The surface this nanobody covers is a stretch of beta strands with helices and loops at its edges. Methionine, proline and aromatic side chains offer greasy footholds, with hydrogen-bonding groups scattered among them. It belongs to NADPH-dependent 7-cyano-7-deazaguanine reductase from Campylobacter jejuni subsp. doylei.

Target sequence: MRYGEKEIKEFDVENMEIWPNDAKNDYIIKITLPEFMCCCPRSGYPDFATIYLEYMPDKFVIELKAIKLYINTFMYRNVSHEASINEIYNTLKDKLKPKWIKVVGDFNPRGNVHTVIECRSDMVVP

Starting nanobody: QGQLVESGGGLVQPGGSLRLSCADAGSKSKYPLMAWYRQAPGKERELVARIILGGFEYYADFVKGRFTISRDNAKSTLYLQMNSLKPEDTAMYYCARFARPKRRGEEYWGQGTRVTVSA

Predicted complex (target, then binder):
Amino acid sequence: MRYGEKEIKEFDVENMEIWPNDAKNDYIIKITLPEFMCCCPRSGYPDFATIYLEYMPDKFVIELKAIKLYINTFMYRNVSHEASINEIYNTLKDKLKPKWIKVVGDFNPRGNVHTVIECRSDMVVP
Amino acid sequence: QGQLVESGGGLVQPGGSLRLSCADAGSKSKYPLMAWYRQAPGKERELVARIILGGFEYYADFVKGRFTISRDNAKSTLYLQMNSLKPEDTAMYYCARFARPKRRGEEYWGQGTRVTVSA
Repeated sequence: MRYGEKEIKEFDVENMEIWPNDAKNDYIIKITLPEFMCCCPRSGYPDFATIYLEYMPDKFVIELKAIKLYINTFMYRNVSHEASINEIYNTLKDKLKPKWIKVVGDFNPRGNVHTVIECRSDMVVP
Repeated sequence: QGQLVESGGGLVQPGGSLRLSCADAGSKSKYPLMAWYRQAPGKERELVARIILGGFEYYADFVKGRFTISRDNAKSTLYLQMNSLKPEDTAMYYCARFARPKRRGEEYWGQGTRVTVSA
């Protein structure tokens, strides 16, 4: 399924489509988004990553076209690795209100550095 | 192993215009990002403009509407139309293409074309 330039430009996080979770069992949804891109705030150089989303839904599940469109809005953003993954985590946590959520950004290495950013709702801070 | 070849640089007076071209033969990138960068003597390379297939354009703040990036997909050529040129625009201009790799970033750079803006 394809999305167009207009749909990305007009995407509004406030209206991100979610559906009721009618399942009676607890379960985990795992979504892999392998084509994430954002741009370095200093150099403008592209940063490519795979986003791993995992969550245990409470009342809502995210519509797959909506999550793909949301992630693609970052391709035009000048934003750091850490800021992008934290923004995605916070946005999805607030929108879905899941029992549990994890967002991991696994960035392609640049130079001798490989960055993986992991945000989890069940993280214990020492 | 695509090769990028820039052309169109030269000497121009302040207020003048140039159009830079970048031939990108053999690109097979699924989601190509192409960009123009520049480097003045003693300075770091900096982004001028970028374009993503599908027409999303970004310009550095110093461009201030003076430059326009475009791509002709039929000719596999990237352009930078530069108007109202200033002495501060004097630099070596590079074309770059970035493709999504399986394991590493794939990036290709041209050898550059020189732009000199002086009275």

Every structure here, and every verdict on whether binding rises, falls or holds, is computed rather than measured. Residues are numbered sequentially along each chain, without an antibody scheme.

At the start, the binder's CDR2 loop lays Ile52 and Phe56 around target Tyr76, while its Arg50 and Tyr58 hydrogen-bond to target Asn78. Leu33 in CDR1 and Phe98 in CDR3 meet at target Pro46. Each round makes swaps in the parent, the best binder so far.

Round 1 makes A99L and R100S in CDR3, and the predicted interaction loses strength against the parent. Binder Arg100 had leaned on target Glu35 and Phe48 and hydrogen-bonded to the Glu35 backbone, while Ala99 only grazed Phe48. The variant cannot be placed reliably, so the loss of the arginine's grip in this setting is only a possible cause. The parent stays.

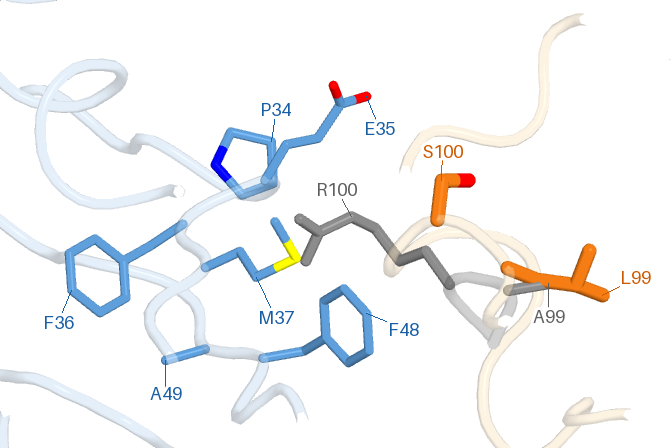
R100S and A99L near target Glu35 and Phe48, with old side chains in gray, new ones in orange and target residues in blue. Dashes in these pictures mark polar contacts in a single prediction; the discussion ignores those that don't recur across predictions.

Round 2 combines K28T and L33M in CDR1 with R100S and G105T in CDR3, and modelled binding is stronger than the parent's. Ser100 gives up target Glu35, but it and Thr105 both rest against target Phe48 and hydrogen-bond to target Asn108. Short hydroxyl side chains plausibly suit a spot where a ring lies beside an amide.

The binder's Met33 keeps the contact with target Pro46, and its residue 28 stays uninvolved. Binder Arg103 gains a hydrogen bond to target Tyr52, while binder Glu107 lets go of target Tyr45. All four swaps carry forward and share the credit.

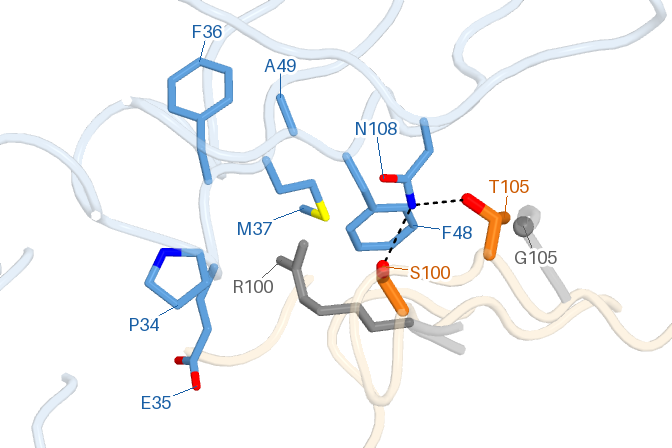
R100S and G105T beside target Glu35, Phe48 and Asn108.

Round 3 brings R50Y, I52F and F56L in CDR2, plus R104Q in CDR3. With the parent as the baseline, they sharply lower predicted affinity. Binder Arg50 had touched target Cys39 and bonded to Asn78, while binder Ile52 and Phe56 covered the patch around target Met75 and Tyr76. Binder Arg104 was peripheral. No trustworthy arrangement emerges, but reshaping so much of CDR2 probably spoils a close fit. The swaps are dropped.

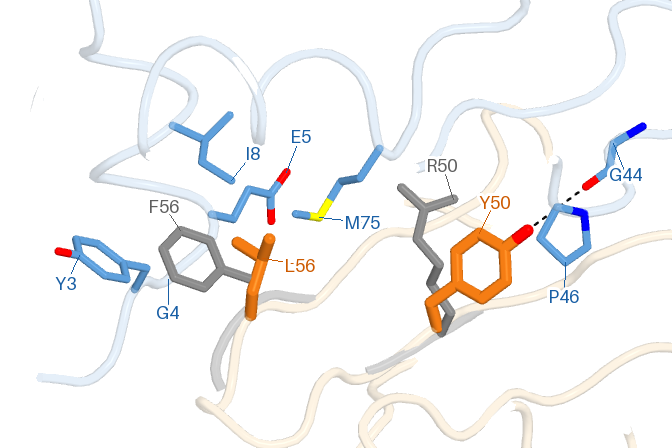
F56L and R50Y, with the old binder laid onto the new pose, near target Glu5, Ile8, Pro46 and Met75.

Round 4 sets F98I and R103L, both in CDR3, against the parent: the variant is predicted to bind far more weakly. The binder's Phe98 had lain across target Pro46 and Phe48, and its Arg103 had reached target Thr50 and Tyr52. Branched isoleucine may be a poor substitute for a flat ring, though the uncertain pose and paired swaps prevent assigning blame. Neither is kept.

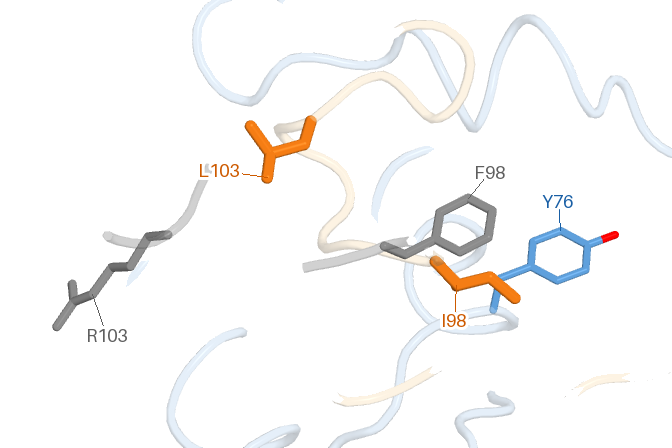
R103L and F98I, with the old binder laid onto the new pose and target Tyr76 drawn.

Round 5 tries L53R alone in CDR2, and the modelled binder engages the target slightly more tightly than the parent does. Leu53 had rested on target Arg2, whereas Arg53 merely brushes target Glu5 and Met75. Attraction to the glutamate could help, but the contacts do not really explain the gain. Arg53 joins the parent.

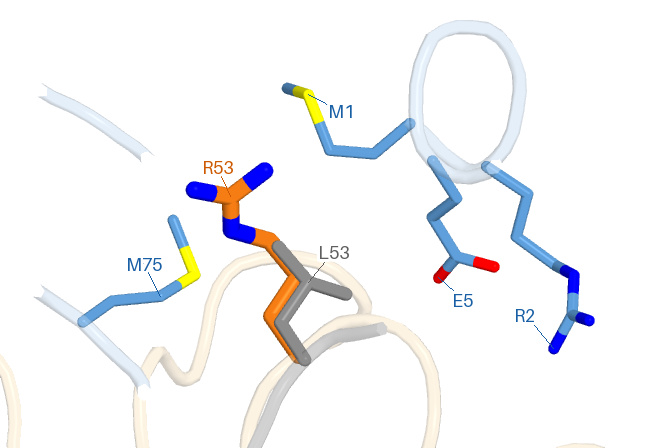
L53R among target Arg2, Glu5 and Met75.

Round 6 pairs A99L with R103G in CDR3, and the computed interaction is probably undermined. Leu99 skims target Phe48 as alanine did. Gly103 forfeits the arginine's hydrogen bonds to target Thr50 and Tyr52, leaving only faint contact near Asn108. Elsewhere, binder Glu57 gains a salt bridge to target Arg2, but framework residues Tyr37 and Trp109 slip off target Tyr45. The losses may outweigh the gains, and the parent stands.

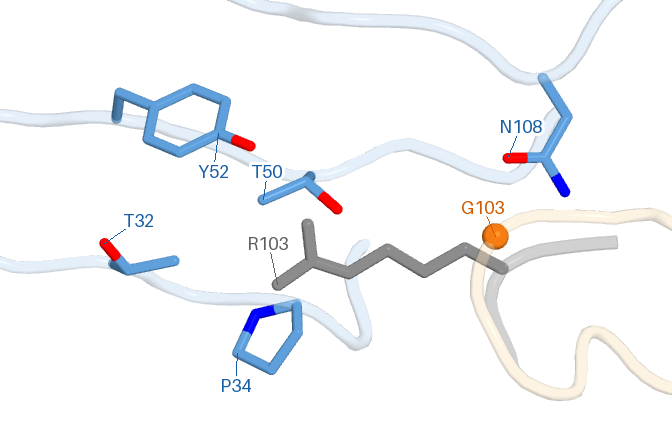
R103G with target Thr50, Tyr52 and Asn108.

Round 7 makes I52V and G54L in CDR2, and the predicted interaction keeps about the parent's strength. The shorter Val52 holds target Met37 and Met75 but no longer reaches Tyr76. Leu54 exchanges glycine's backbone hydrogen bond to target Glu5 for nonpolar contact with target Ile8 and Met75. It looks like an even trade, and the parent is unchanged.

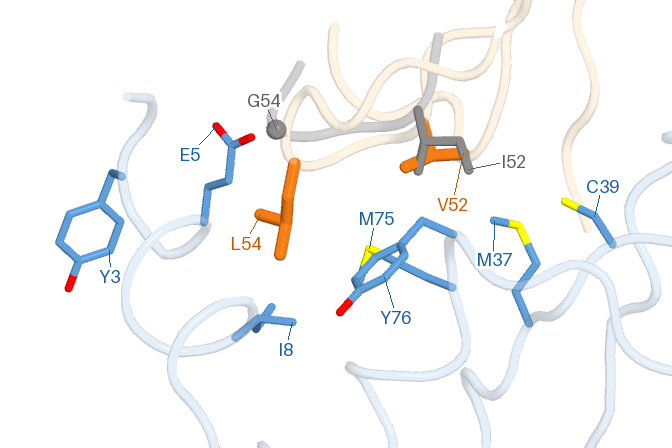
I52V and G54L near target Ile8, Met37, Met75 and Tyr76.

Round 8 tests M34Q in CDR1 with R103G, and computed binding is on par with the parent's. Binder residue 34 makes no lasting contact in either form. Gly103 again loses target Thr50 and Tyr52, but now its backbone bonds to target Asn108, and framework Glu44 forms a salt bridge with target Arg42. The binder's Arg103 thus seems replaceable, though neither swap is adopted here.

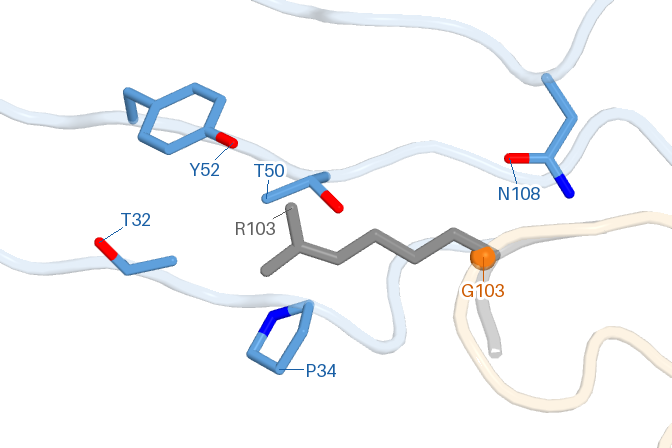
R103G alongside target Pro34, Thr50, Tyr52 and Asn108.

Round 9 joins P32E in CDR1 to G54L, A99L and R103G. Relative to the parent, they slightly raise predicted affinity. Glu32 preserves proline's contact with target Phe48 and adds a salt bridge to target Arg2. Leu54 settles against target Met75, Gly103 bonds through its backbone to target Asn108, and Leu99 remains marginal.

The other swaps have appeared before without a gain, which makes the new charge pair a tempting explanation, but it is not isolated. All four enter the parent.

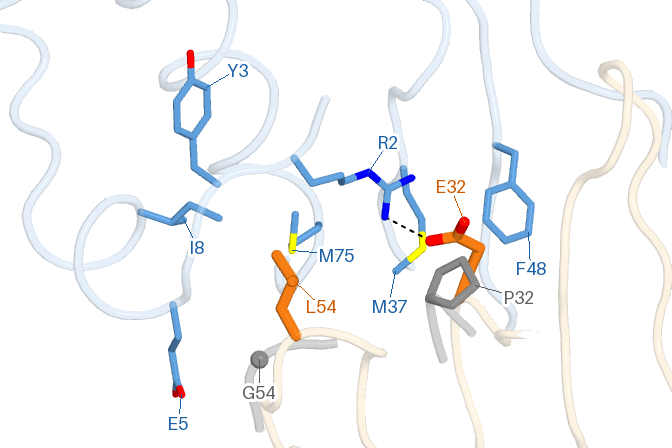
G54L and P32E with target Arg2, Phe48 and Met75.

Round 10 puts E32Q, E57T, Y58H and L99F, spread over all three CDRs, up against the parent: the variant is expected to bind more weakly. Neutral Gln32 still meets target Phe48 but loses the salt bridge to Arg2. His58 fails to keep tyrosine's hydrogen bond to target Asn78. Binder positions 57 and 99 have little or no contact either way, so the lost polar links are the likelier cause. The set is discarded.

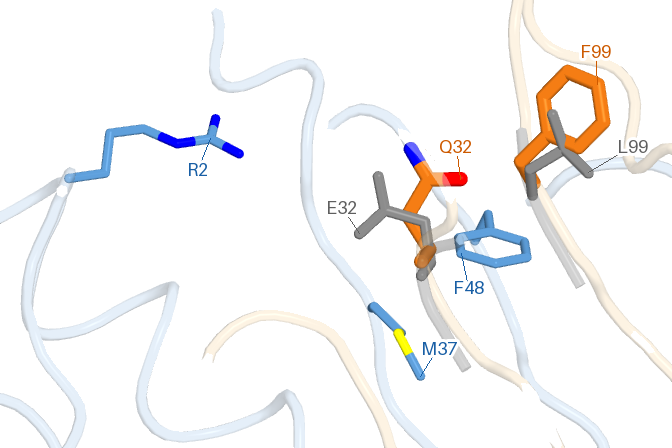
E32Q and L99F near target Arg2, Met37 and Phe48.

Round 11 changes CDR3 with P101K and K102G, and this binder is predicted to engage the target more tightly than the parent does. Neither position has a steady contact before or after, and binder Gly103 even loses its bond to target Asn108. The contacts offer no explanation, though removing a proline and adding a glycine might let the loop settle more comfortably. Both swaps carry forward.

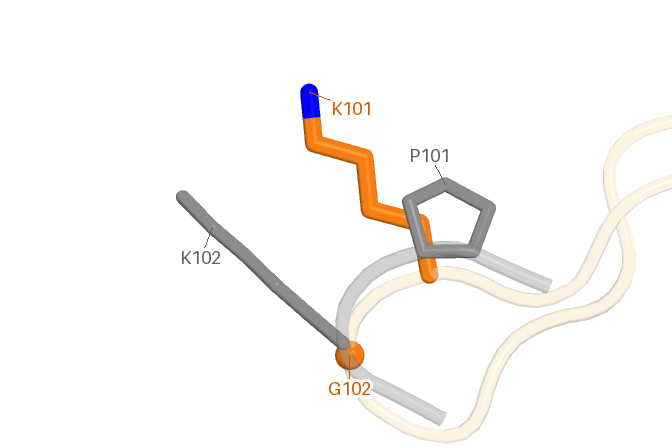
P101K and K102G, with no target residue close enough to draw.

Round 12 introduces E32L and I52V, along with R104E and E106L in CDR3, and the modelled interaction is undermined. Leu32 can cover target Phe48 but has no charge to offer Arg2, and Val52 again falls short of target Tyr76. The CDR3 swaps make little or no direct contact, while the framework's Tyr37 and Trp109 lose their packing against target Tyr45. Any of these losses could matter, and the parent stays.

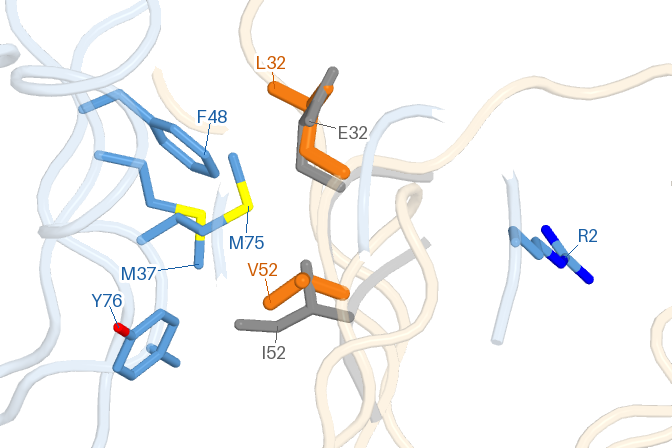
I52V and E32L beside target Arg2, Phe48, Met75 and Tyr76.

Round 13 makes the single CDR3 swap G103M, and the computed interaction loses strength against the parent. Glycine had hovered by target Asn108 and Pro109, whereas methionine reaches over to target Thr50. At target Tyr45, binder Glu107 takes over from Tyr37 and Trp109. Perhaps the added bulk shifts this version of the loop at a cost the new contacts cannot repay. Glycine remains.

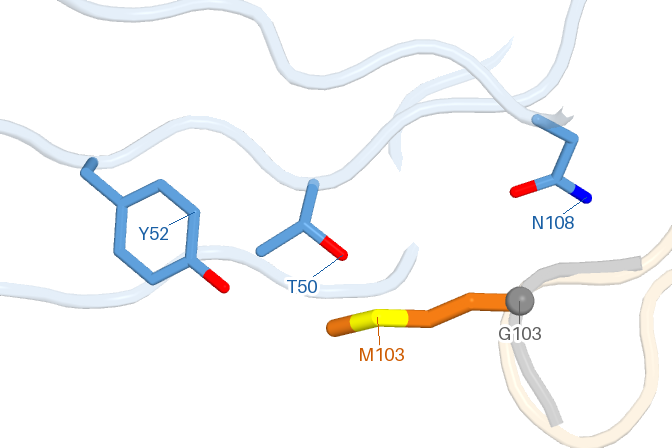
G103M with target Thr50, Tyr52 and Asn108.

Round 14 restores two starting residues through E32P and R53L, and predicted binding is weaker than the parent's. Binder Arg53 had been sitting near the like charge of target Arg2. Leucine removes that repulsion but finds no stable partner, and Pro32 keeps target Phe48 while surrendering the salt bridge. That bridge may be worth more than the relief, although packing against target Met37 and Tyr45 also thins. Neither reversal is kept.

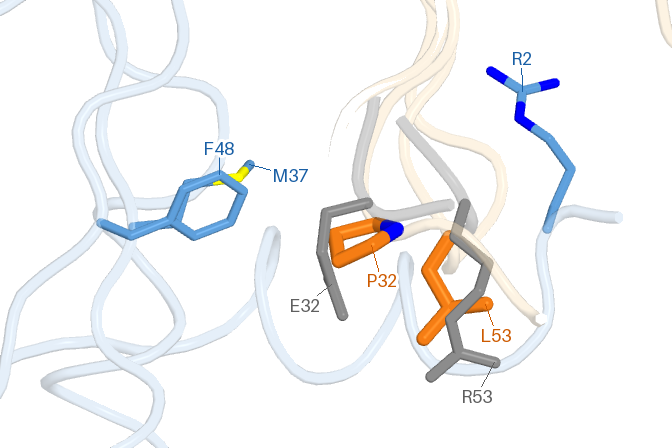
E32P and R53L near target Arg2, Met37 and Phe48.

Round 15 combines E32Q, I52V, R53L and E106L across the three CDRs. Taking the parent as the baseline, they lower expected affinity. Gln32 leaves both target Arg2 and Phe48, and Val52 once more misses target Tyr76. Leu53 does find target Met75, apparently without making up the difference, and binder residue 106 stays out of contact. The parent is retained.

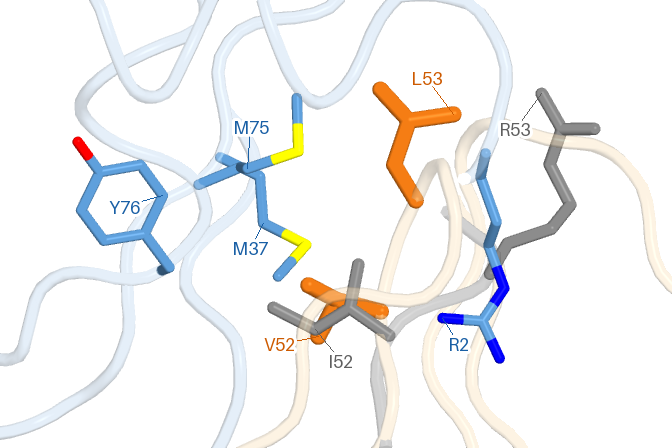
I52V and R53L among target Arg2, Met37, Met75 and Tyr76.

The best design overall is the one from round 11, carrying K28T, P32E, L33M, L53R, G54L, A99L, R100S, P101K, K102G, R103G and G105T. It is predicted to bind far better than the starting nanobody, with moderate confidence in the modelled interface.

Final sequence: QGQLVESGGGLVQPGGSLRLSCADAGSTSKYEMMAWYRQAPGKERELVARIIRLGFEYYADFVKGRFTISRDNAKSTLYLQMNSLKPEDTAMYYCARFLSKGGRTEEYWGQGTRVTVSA

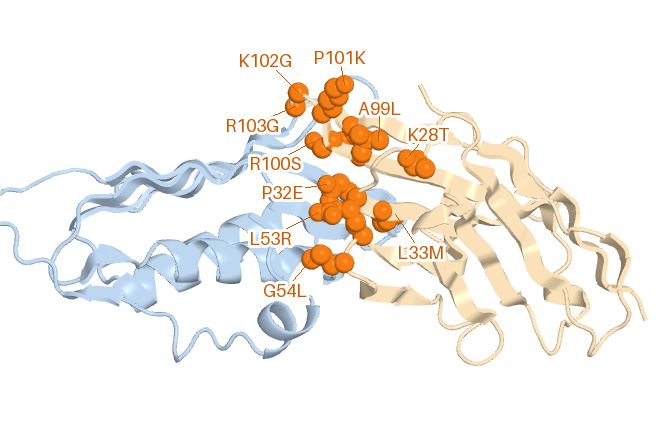
The whole final complex, with the target in pale blue, the binder in pale orange and side chains that differ from the start as orange spheres.

So what does this target want? The predictions favor a nonpolar core. The binder's Ile52, Leu54 and Phe56 gather around target Met75, with Ile52 and Phe56 also reaching Tyr76. Its Met33 and Phe98 cover target Pro46, and framework Tyr37 and Trp109 lie against target Tyr45.

Around that core, they favor matched polar groups on the binder: glutamate at 32 for target Arg2, arginine at 50 for target Asn78 and the Tyr76 backbone, and small hydroxyl side chains at 100 and 105 for target Phe48 and Asn108. They also prefer binder Arg53 and the Lys101–Gly102 pair, for reasons the contacts leave open.

The clearest thing to avoid is methionine in place of binder Gly103. Every variant that gave up Glu32 was also predicted to bind more weakly, though each carried other swaps. The steepest predicted losses came from sets that replaced the binder's Phe98, or its Arg50, Ile52 and Phe56 together, so those side chains are best left in place.